# Mutating a nanobody against a helix-turn-helix protein

The target was a helix-turn-helix domain-containing protein from Alphaproteobacteria.

Target sequence: MNIAEIFAANLRAVRVARGISQAKLANSAGLNTKYVGRLERGRQSPALTTVAAIADALSIEPAEFIAHDPSRVIKLASST

Starting nanobody, numbered sequentially along the chain: QVQLVESGGGLVQAGGSLRLSCAASGSDFIINIMGWYRQAPGKQRELVAVIFSGGSTVYADSVEGRSTISSDNAKNTVYLQLSSLKPEDTAVYYCNAKAESLSESKDVTEYWGQGTQVTVSS

A model of the two together, with the target as the first chain:
């Protein structure tokens, strides 16, 4: 998988684990909802500032979204 | 909407094993994450294990090496095999599912089962 696909998989996993719609995530991160949809489909690479905004909205370190093993980010997102 | 039906709890001696099952049913949803949480008397509910639809699994440190979560995607059912059970594993075990709606908004809803008691005697 390329880096855009890795980011997409990690993002969707965290968002769903947190119970958040794409629209709510987009609003929280100051992003367009269609753009979040494209990111989650791996169809667009995010700018680093976009990664930071998403990470802040989800309270997860930006580096977790590009890890090859998604189990770590899923564990962080699945904690109460 | 999703309904979760748990089974497999009960009384077991320390060192024993149990297999918990959770079957999900309903329509108009895609289940992305299923798993188990537990709550012992006087404690907060804590994660035990989850399995993501892509097959990735996460275990709490307290059960790692002693538990296995697996799924039968054709039946929307997950299983938790617990082994080497200890009295501190005594708790009500709750099935949990997070599902996305089929709508364009991709709303996510969390569902809980009613819980199944696991009691480990010393």
């Amino acid at each position: 998988m390329n880096i855009a696909e890795i980011f997409a998989a990690n993002l969707r996993a965290v968002r769903v684990a947190r119970g958040i719609s794409q629209a709510k995530l987009a609003n929280s991160a100051g992003l367009n909802t269609k753009y979040v949809g494209r990111l989650e489909r791996g169809r667009q690479s995010p700018a680093l500032t976009t990664v930071a905004a998403i990470a802040d909205a989800l309270s997860i370190e930006p580096a977790e979204f590009i890890a090859h093993d998604p189990s770590r980010v899923i564990k962080l997102a699945s904690s109460t | 909407q999703v309904q979760l039906v748990e089974s497999g709890g009960g009384l077991v001696q320390a060192g024993g094993s149990l297999r918990l099952s959770c079957a999900a049913s309903g329509s108009d949803f895609i289940i992305n994450i299923m798993g188990w949480y537990r709550q012992a008397p006087g404690k907060q509910r804590e994660l035990v294990a989850v399995i993501f639809s892509g097959g990735s699994t996460v275990y709490a440190d307290s059960v790692e090496g002693r538990s296995t979560i697996s799924s039968d995607n054709a039946k929307n059912t997950v299983y938790l095999q617990l082994s080497s059970l200890k009295p501190e594993d005594t708790a009500v075990y709750y099935c949990n599912a997070k599902a996305e709606s089929l709508s364009e908004s991709k709303d996510v809803t969390e569902y809980w089962g009613q819980g199944t008691q696991v009691t480990v005697s010393s």

All structures and effects on binding described here were computational predictions, not measurements.

## Round 1: E100R and S105Y

In the nanobody's CDR3, Glu100 formed salt bridges with the target's Arg12 and Arg15 and rested against its Val16, while Ser105 grazed target residues Ser21, Gln22 and Ala23. The double mutant was predicted to bind worse and could not be placed reliably on the target. Charge repulsion at position 100 was a plausible cause, but this round could not separate the two mutations.

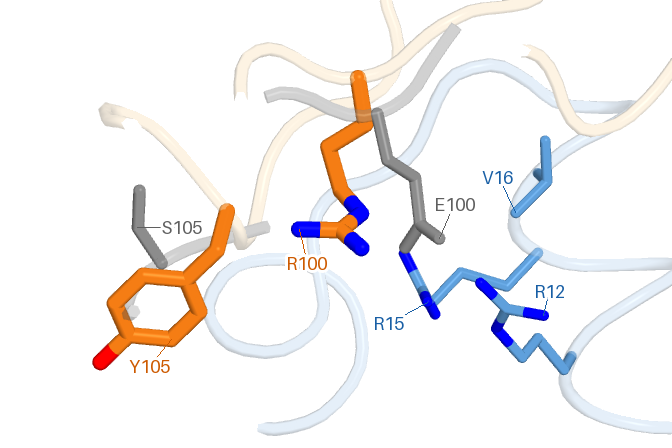
E100R and S105Y overlaid on the earlier pose near target Arg12, Arg15 and Val16, with old side chains gray, new ones orange and target residues blue. Each close-up shows one of several predicted models, with close polar atoms joined by dashes; a bond that most other predictions lack is treated as absent in the text.

## Round 2: Y59R

Tyr59, in CDR2, hydrogen-bonded through its backbone to the target's Lys75. The predicted effect of arginine was neutral, so the starting design remained the current lead. Arg59 only brushed Lys75, which suggested that the hydrogen bond mattered little on its own.

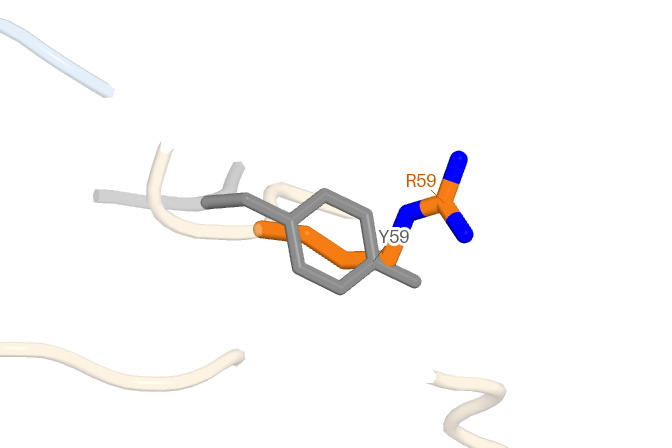
Y59R, with no target residue near enough to be drawn.

## Round 3: E100R

This time Glu100, the partner of target Arg12 and Arg15, was changed alone. The calculation disfavored the mutation and again gave no trustworthy pose. The charge reversal was therefore harmful even without S105Y, probably because it replaced attraction to the target's arginines with repulsion.

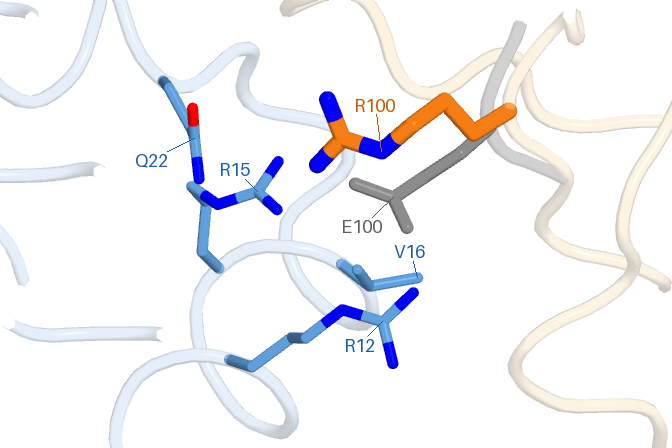
E100R overlaid on the earlier pose, with target Arg12, Arg15, Val16 and Gln22.

## Round 4: V108P

Val108, in CDR3, lay against the target's Val16, Gly19 and Ile20, where a helix gives way to a loop. With proline, the nanobody was about as likely to bind, by the model, and the mutation was not kept. Its pose was uncertain, so whether the ring could replace valine's contacts remained open.

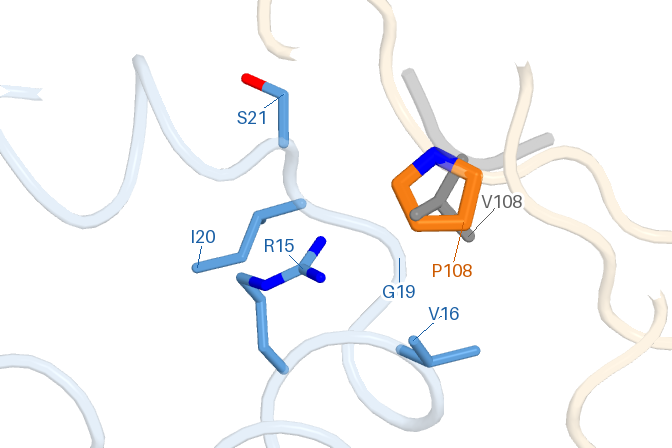
V108P beside target Arg15, Val16, Gly19, Ile20 and Ser21.

## Round 5: N32R and I33F

In CDR1, Asn32 touched the target's Val16, and Ile33 touched both Val16 and Ala17. The predicted effect of the pair was negative, and no dependable pose emerged. The larger side chains may have crowded the target helix, though neither could be blamed individually.

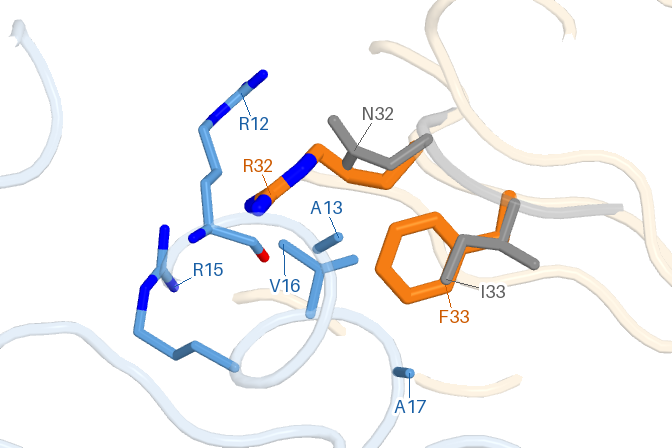
N32R and I33F overlaid on the earlier pose, with target Arg12, Ala13, Arg15, Val16 and Ala17.

## Round 6: D107N

Asp107, in CDR3, made only glancing contact with the target's Ser21. Removing its charge left predicted binding essentially unchanged, and the current lead stood. Asn107 was just as peripheral, so the charge appeared to contribute little.

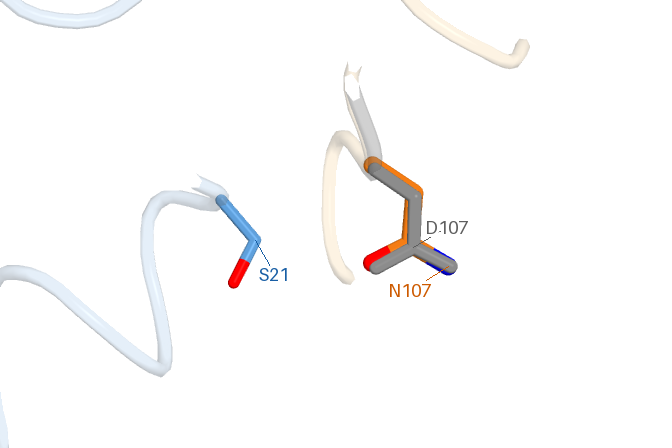
D107N next to target Ser21.

## Round 7: V58A

Val58, in CDR2, sat against Ser71, Ile74 and Lys75 on a helix near the target's C-terminus. The alanine variant was predicted to bind far better and became the current lead.

Ala58 kept the contacts with Ile74 and Lys75 but not Ser71. The nanobody's Leu47 and Val50 now reached the target's Ser78, while its Ile33 and Glu100 eased away from target Val16. The branched valine had probably held this helix at a distance, and a methyl group let it settle against the nanobody.

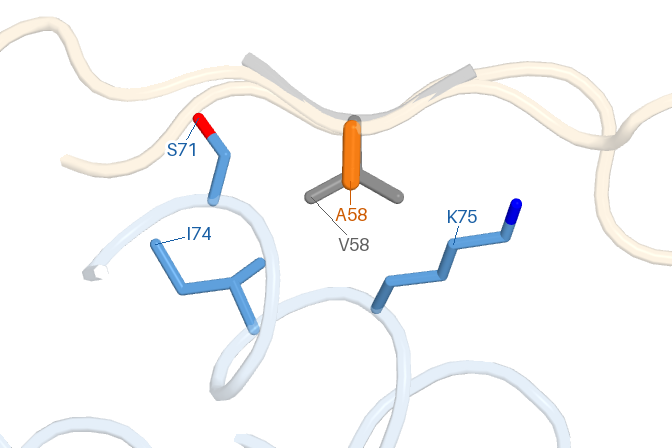
V58A against target Ser71, Ile74 and Lys75.

## Round 8: V108A

Nanobody Val108 still covered the target's Val16, Gly19 and Ile20. Alanine here was strongly disfavored by the calculation and was dropped.

Ala108 retained Gly19 and Ile20 but no longer reached Val16. The nanobody's Lys98 also lost Val16, and its Tyr59 lost the backbone hydrogen bond to target Lys75. Relief of a like-charge approach between nanobody Glu100 and target Glu40 evidently did not compensate. This site seemed to need more nonpolar bulk than a methyl group, which proline may have supplied in round 4.

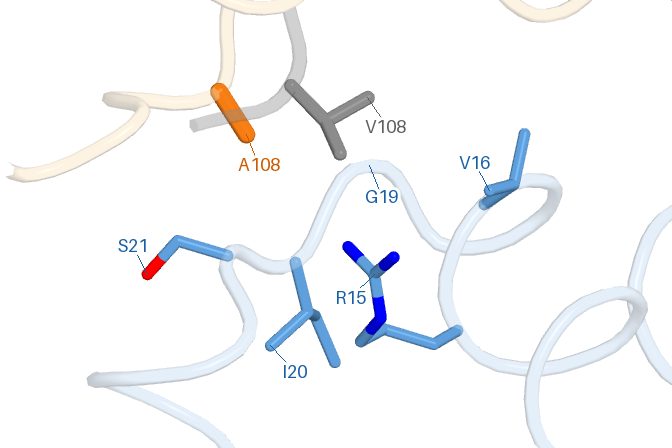
V108A beside target Arg15, Val16, Gly19, Ile20 and Ser21.

## Round 9: I33Y

In the current lead, nanobody Ile33 only skimmed the target's Val16, Ala17, Ile74 and Ser78. The predicted effect of tyrosine was large and positive, and I33Y was carried forward with V58A.

Tyr33 pressed against Ala17 and hydrogen-bonded to Ser78, linking two target helices. The nanobody's Phe52 gained contact with target Val16, while its Asn32 lost Val16 and its Val50 drew back from Ser78. Tyrosine's length and hydroxyl probably suited this gap. The phenylalanine in round 5 lacked that hydroxyl, but it came with N32R and before V58A, so it was not a clean comparison.

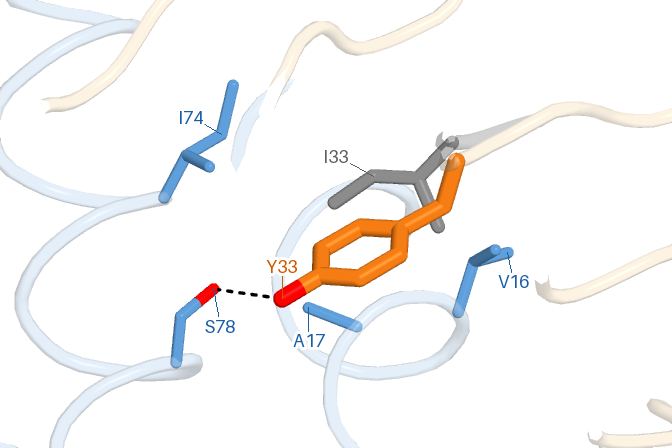
I33Y among target Val16, Ala17, Ile74 and Ser78.

## Round 10: V50A and S56P

Both CDR2 residues were loosely engaged, Val50 with the target's Ile74 and Ser78, and Ser56 with its Pro70 and Ile74. The double mutant was predicted to bind better, and both mutations joined the current lead.

Ala50 remained marginal, whereas Pro56 nestled against Pro70 and Ile74. A proline ring offers nonpolar surface and can stiffen a loop, either of which might have helped. Neither mutation was tested alone, so the credit belonged to the pair.

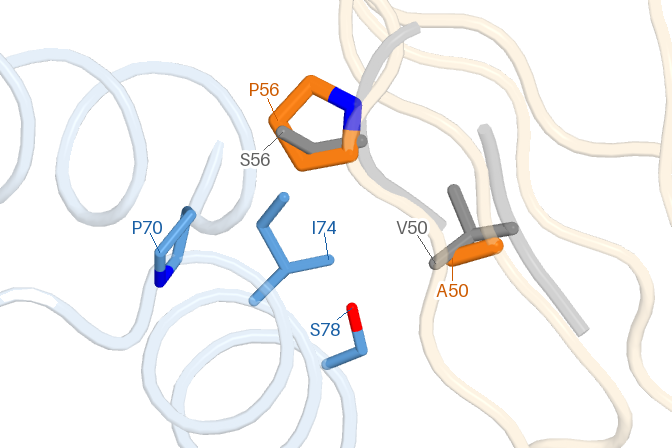
V50A and S56P with target Pro70, Ile74 and Ser78.

## Round 11: S105T

Nanobody Ser105 now shared a backbone-to-backbone hydrogen bond with the target's Gln22. The calculation neither favored nor disfavored threonine, and serine stayed. Thr105 lacked the bond and only grazed target Ser21, Gln22 and Ala23, suggesting that the bond was dispensable.

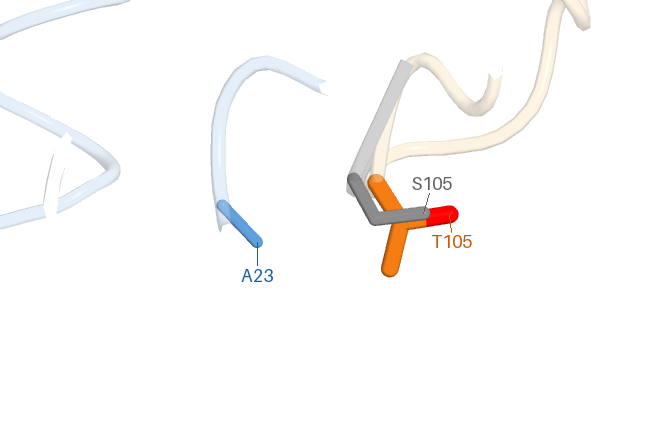
S105T near target Ala23.

## Round 12: L102G

Leu102, in CDR3, had no lasting contact with the target. Glycine made no appreciable difference to predicted binding and was not adopted. Gly102 also stayed clear of the target, although nanobody Glu100 regained contact with target Val16. The leucine probably contributed little to the interface.

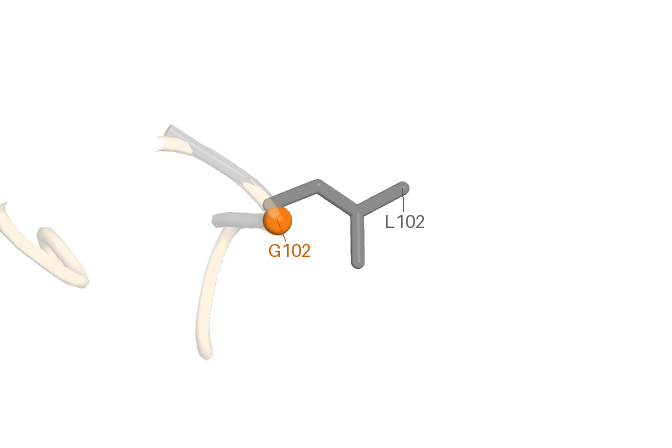
L102G, with no target residue within drawing distance.

## Round 13: A58E

Nanobody Ala58 fitted against the target's Ile74 and Lys75. With glutamate there, the design was far less likely to bind, by the model, and alanine was retained. The variant had no reliable pose. Although glutamate could in principle pair with Lys75, the likelier reading, consistent with round 7, was that this tight spot had little room for a larger side chain, especially a charged one.

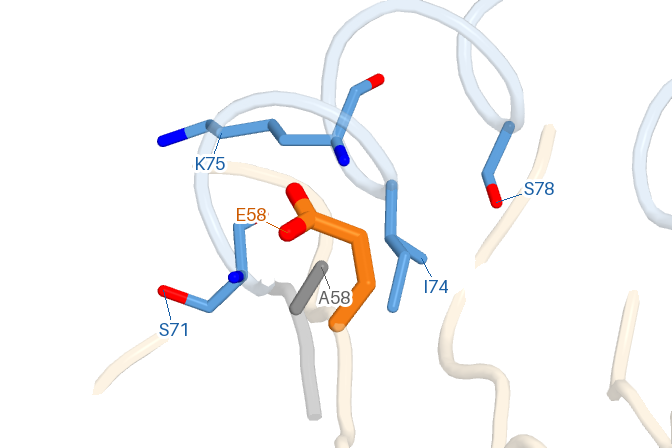
A58E with target Ser71, Ile74, Lys75 and Ser78.

## Round 14: F52L

Phe52, in CDR2, occupied a nonpolar patch formed by the target's Ala13, Val16 and Ile74. The leucine variant was predicted to bind about as well, leaving the current lead in place.

Leu52 covered the same patch, and contacts shifted around it. Nanobody Tyr33 reached target Val16, Leu47 reached Lys75, and the Ser53 backbone bonded to Arg12. Meanwhile, nanobody Pro56 left target Pro70, Lys98 left Val16, and Thr57 lost its backbone bond to Ser71. Hydrophobic bulk seemed to matter more here than aromaticity.

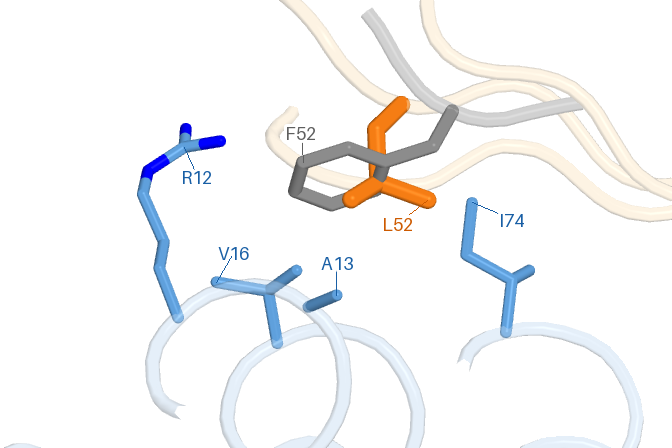
F52L with target Arg12, Ala13, Val16 and Ile74.

## Round 15: Y33I

This mutation returned nanobody Tyr33, which touched the target's Ala17 and hydrogen-bonded to its Ser78, to the original isoleucine. The predicted effect was strongly negative, so tyrosine stayed. Ile33 still contacted Ala17 but could not bond to Ser78, and nanobody Lys98 lost touch with target Gly19. As in round 9, tyrosine's reach to Ser78 appeared important.

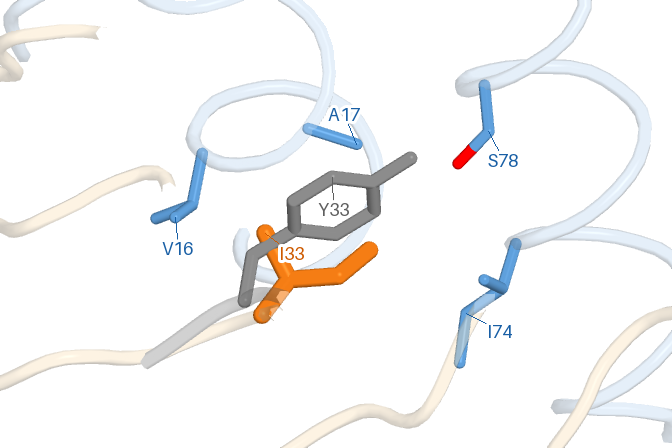
Y33I among target Val16, Ala17, Ile74 and Ser78.

## Round 16: S105H

Nanobody Ser105, whose backbone bonded to that of target Gln22, was changed to histidine. Predicted binding was about level with the current lead, which was kept. Like threonine, His105 gave up the bond and merely brushed target Ser21, Gln22 and Ala23, as might be expected at a tolerant edge of the interface.

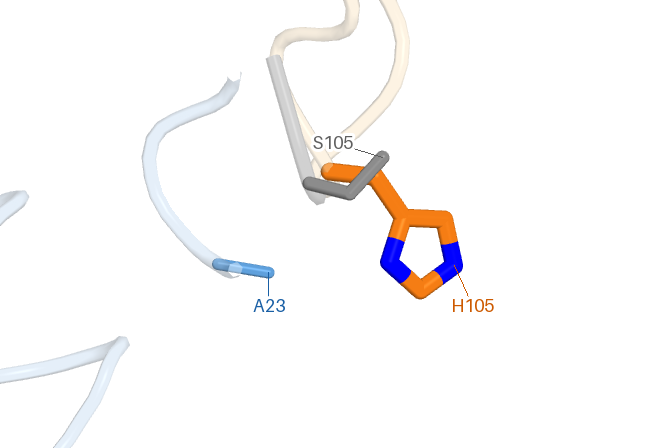
S105H near target Ala23.

## Round 17: E104Y

Glu104, in CDR3, made only faint contact with the target's Gln22. The calculation showed no real preference for tyrosine, and it was not carried forward. Tyr104 did reach the target's Thr33 and Lys34, but the contacts did not explain why this brought no gain.

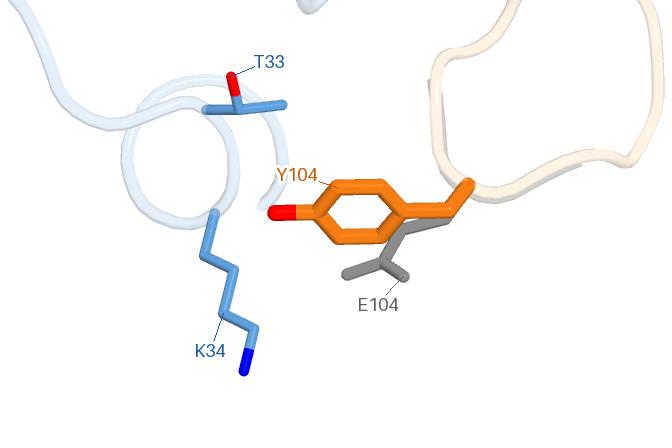
E104Y against target Thr33 and Lys34.

## The final design

The best design came from round 10 and carried I33Y, V50A, S56P and V58A. It was predicted to bind far better than the starting nanobody, and its interface was modelled with confidence.

Final sequence: QVQLVESGGGLVQAGGSLRLSCAASGSDFIINYMGWYRQAPGKQRELVAAIFSGGPTAYADSVEGRSTISSDNAKNTVYLQLSSLKPEDTAVYYCNAKAESLSESKDVTEYWGQGTQVTVSS

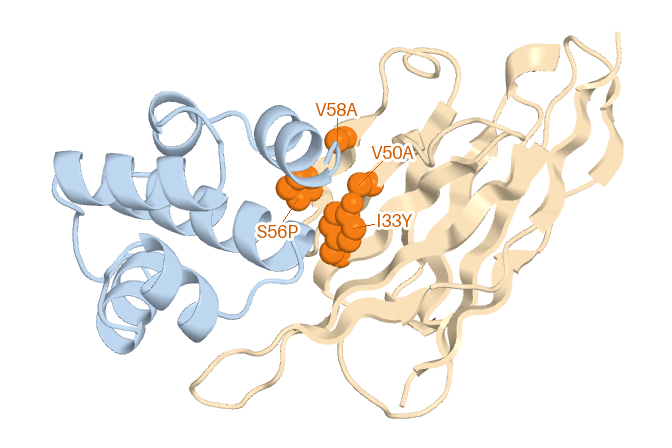
The final complex, with the target pale blue, the nanobody pale orange and the side chains that differ from the start shown as orange spheres.

## What this target wants from a binder

The predictions favored a binder that spanned the target's Arg12–Ala17 helix, the loop after it and the Pro70–Ser78 helix. Against the latter, they favored a small alanine at binder position 58, plus Pro56 and Ala50 as a pair. Between the helices, they favored tyrosine at binder position 33, bonding to target Ser78, and a sizeable hydrophobe, phenylalanine or leucine, at 52. Binder position 100 suited an acid facing target Arg12 and Arg15, and 108 suited valine's nonpolar bulk beside target Gly19 and Ile20.

Other modelled contacts were never tested by mutation. These included binder Asp61 pairing with target Lys75, binder Tyr37 and Leu47 meeting target Ser78, and binder Lys98 and Lys106 engaging the Arg15–Gln22 stretch.

The calculations argued against arginine at binder position 100, valine or glutamate at 58, alanine at 108, isoleucine at 33, and the N32R and I33F combination. Single mutations at binder positions 59, 102, 104, 105 and 107 made little predicted difference, even when they added a contact or removed a hydrogen bond.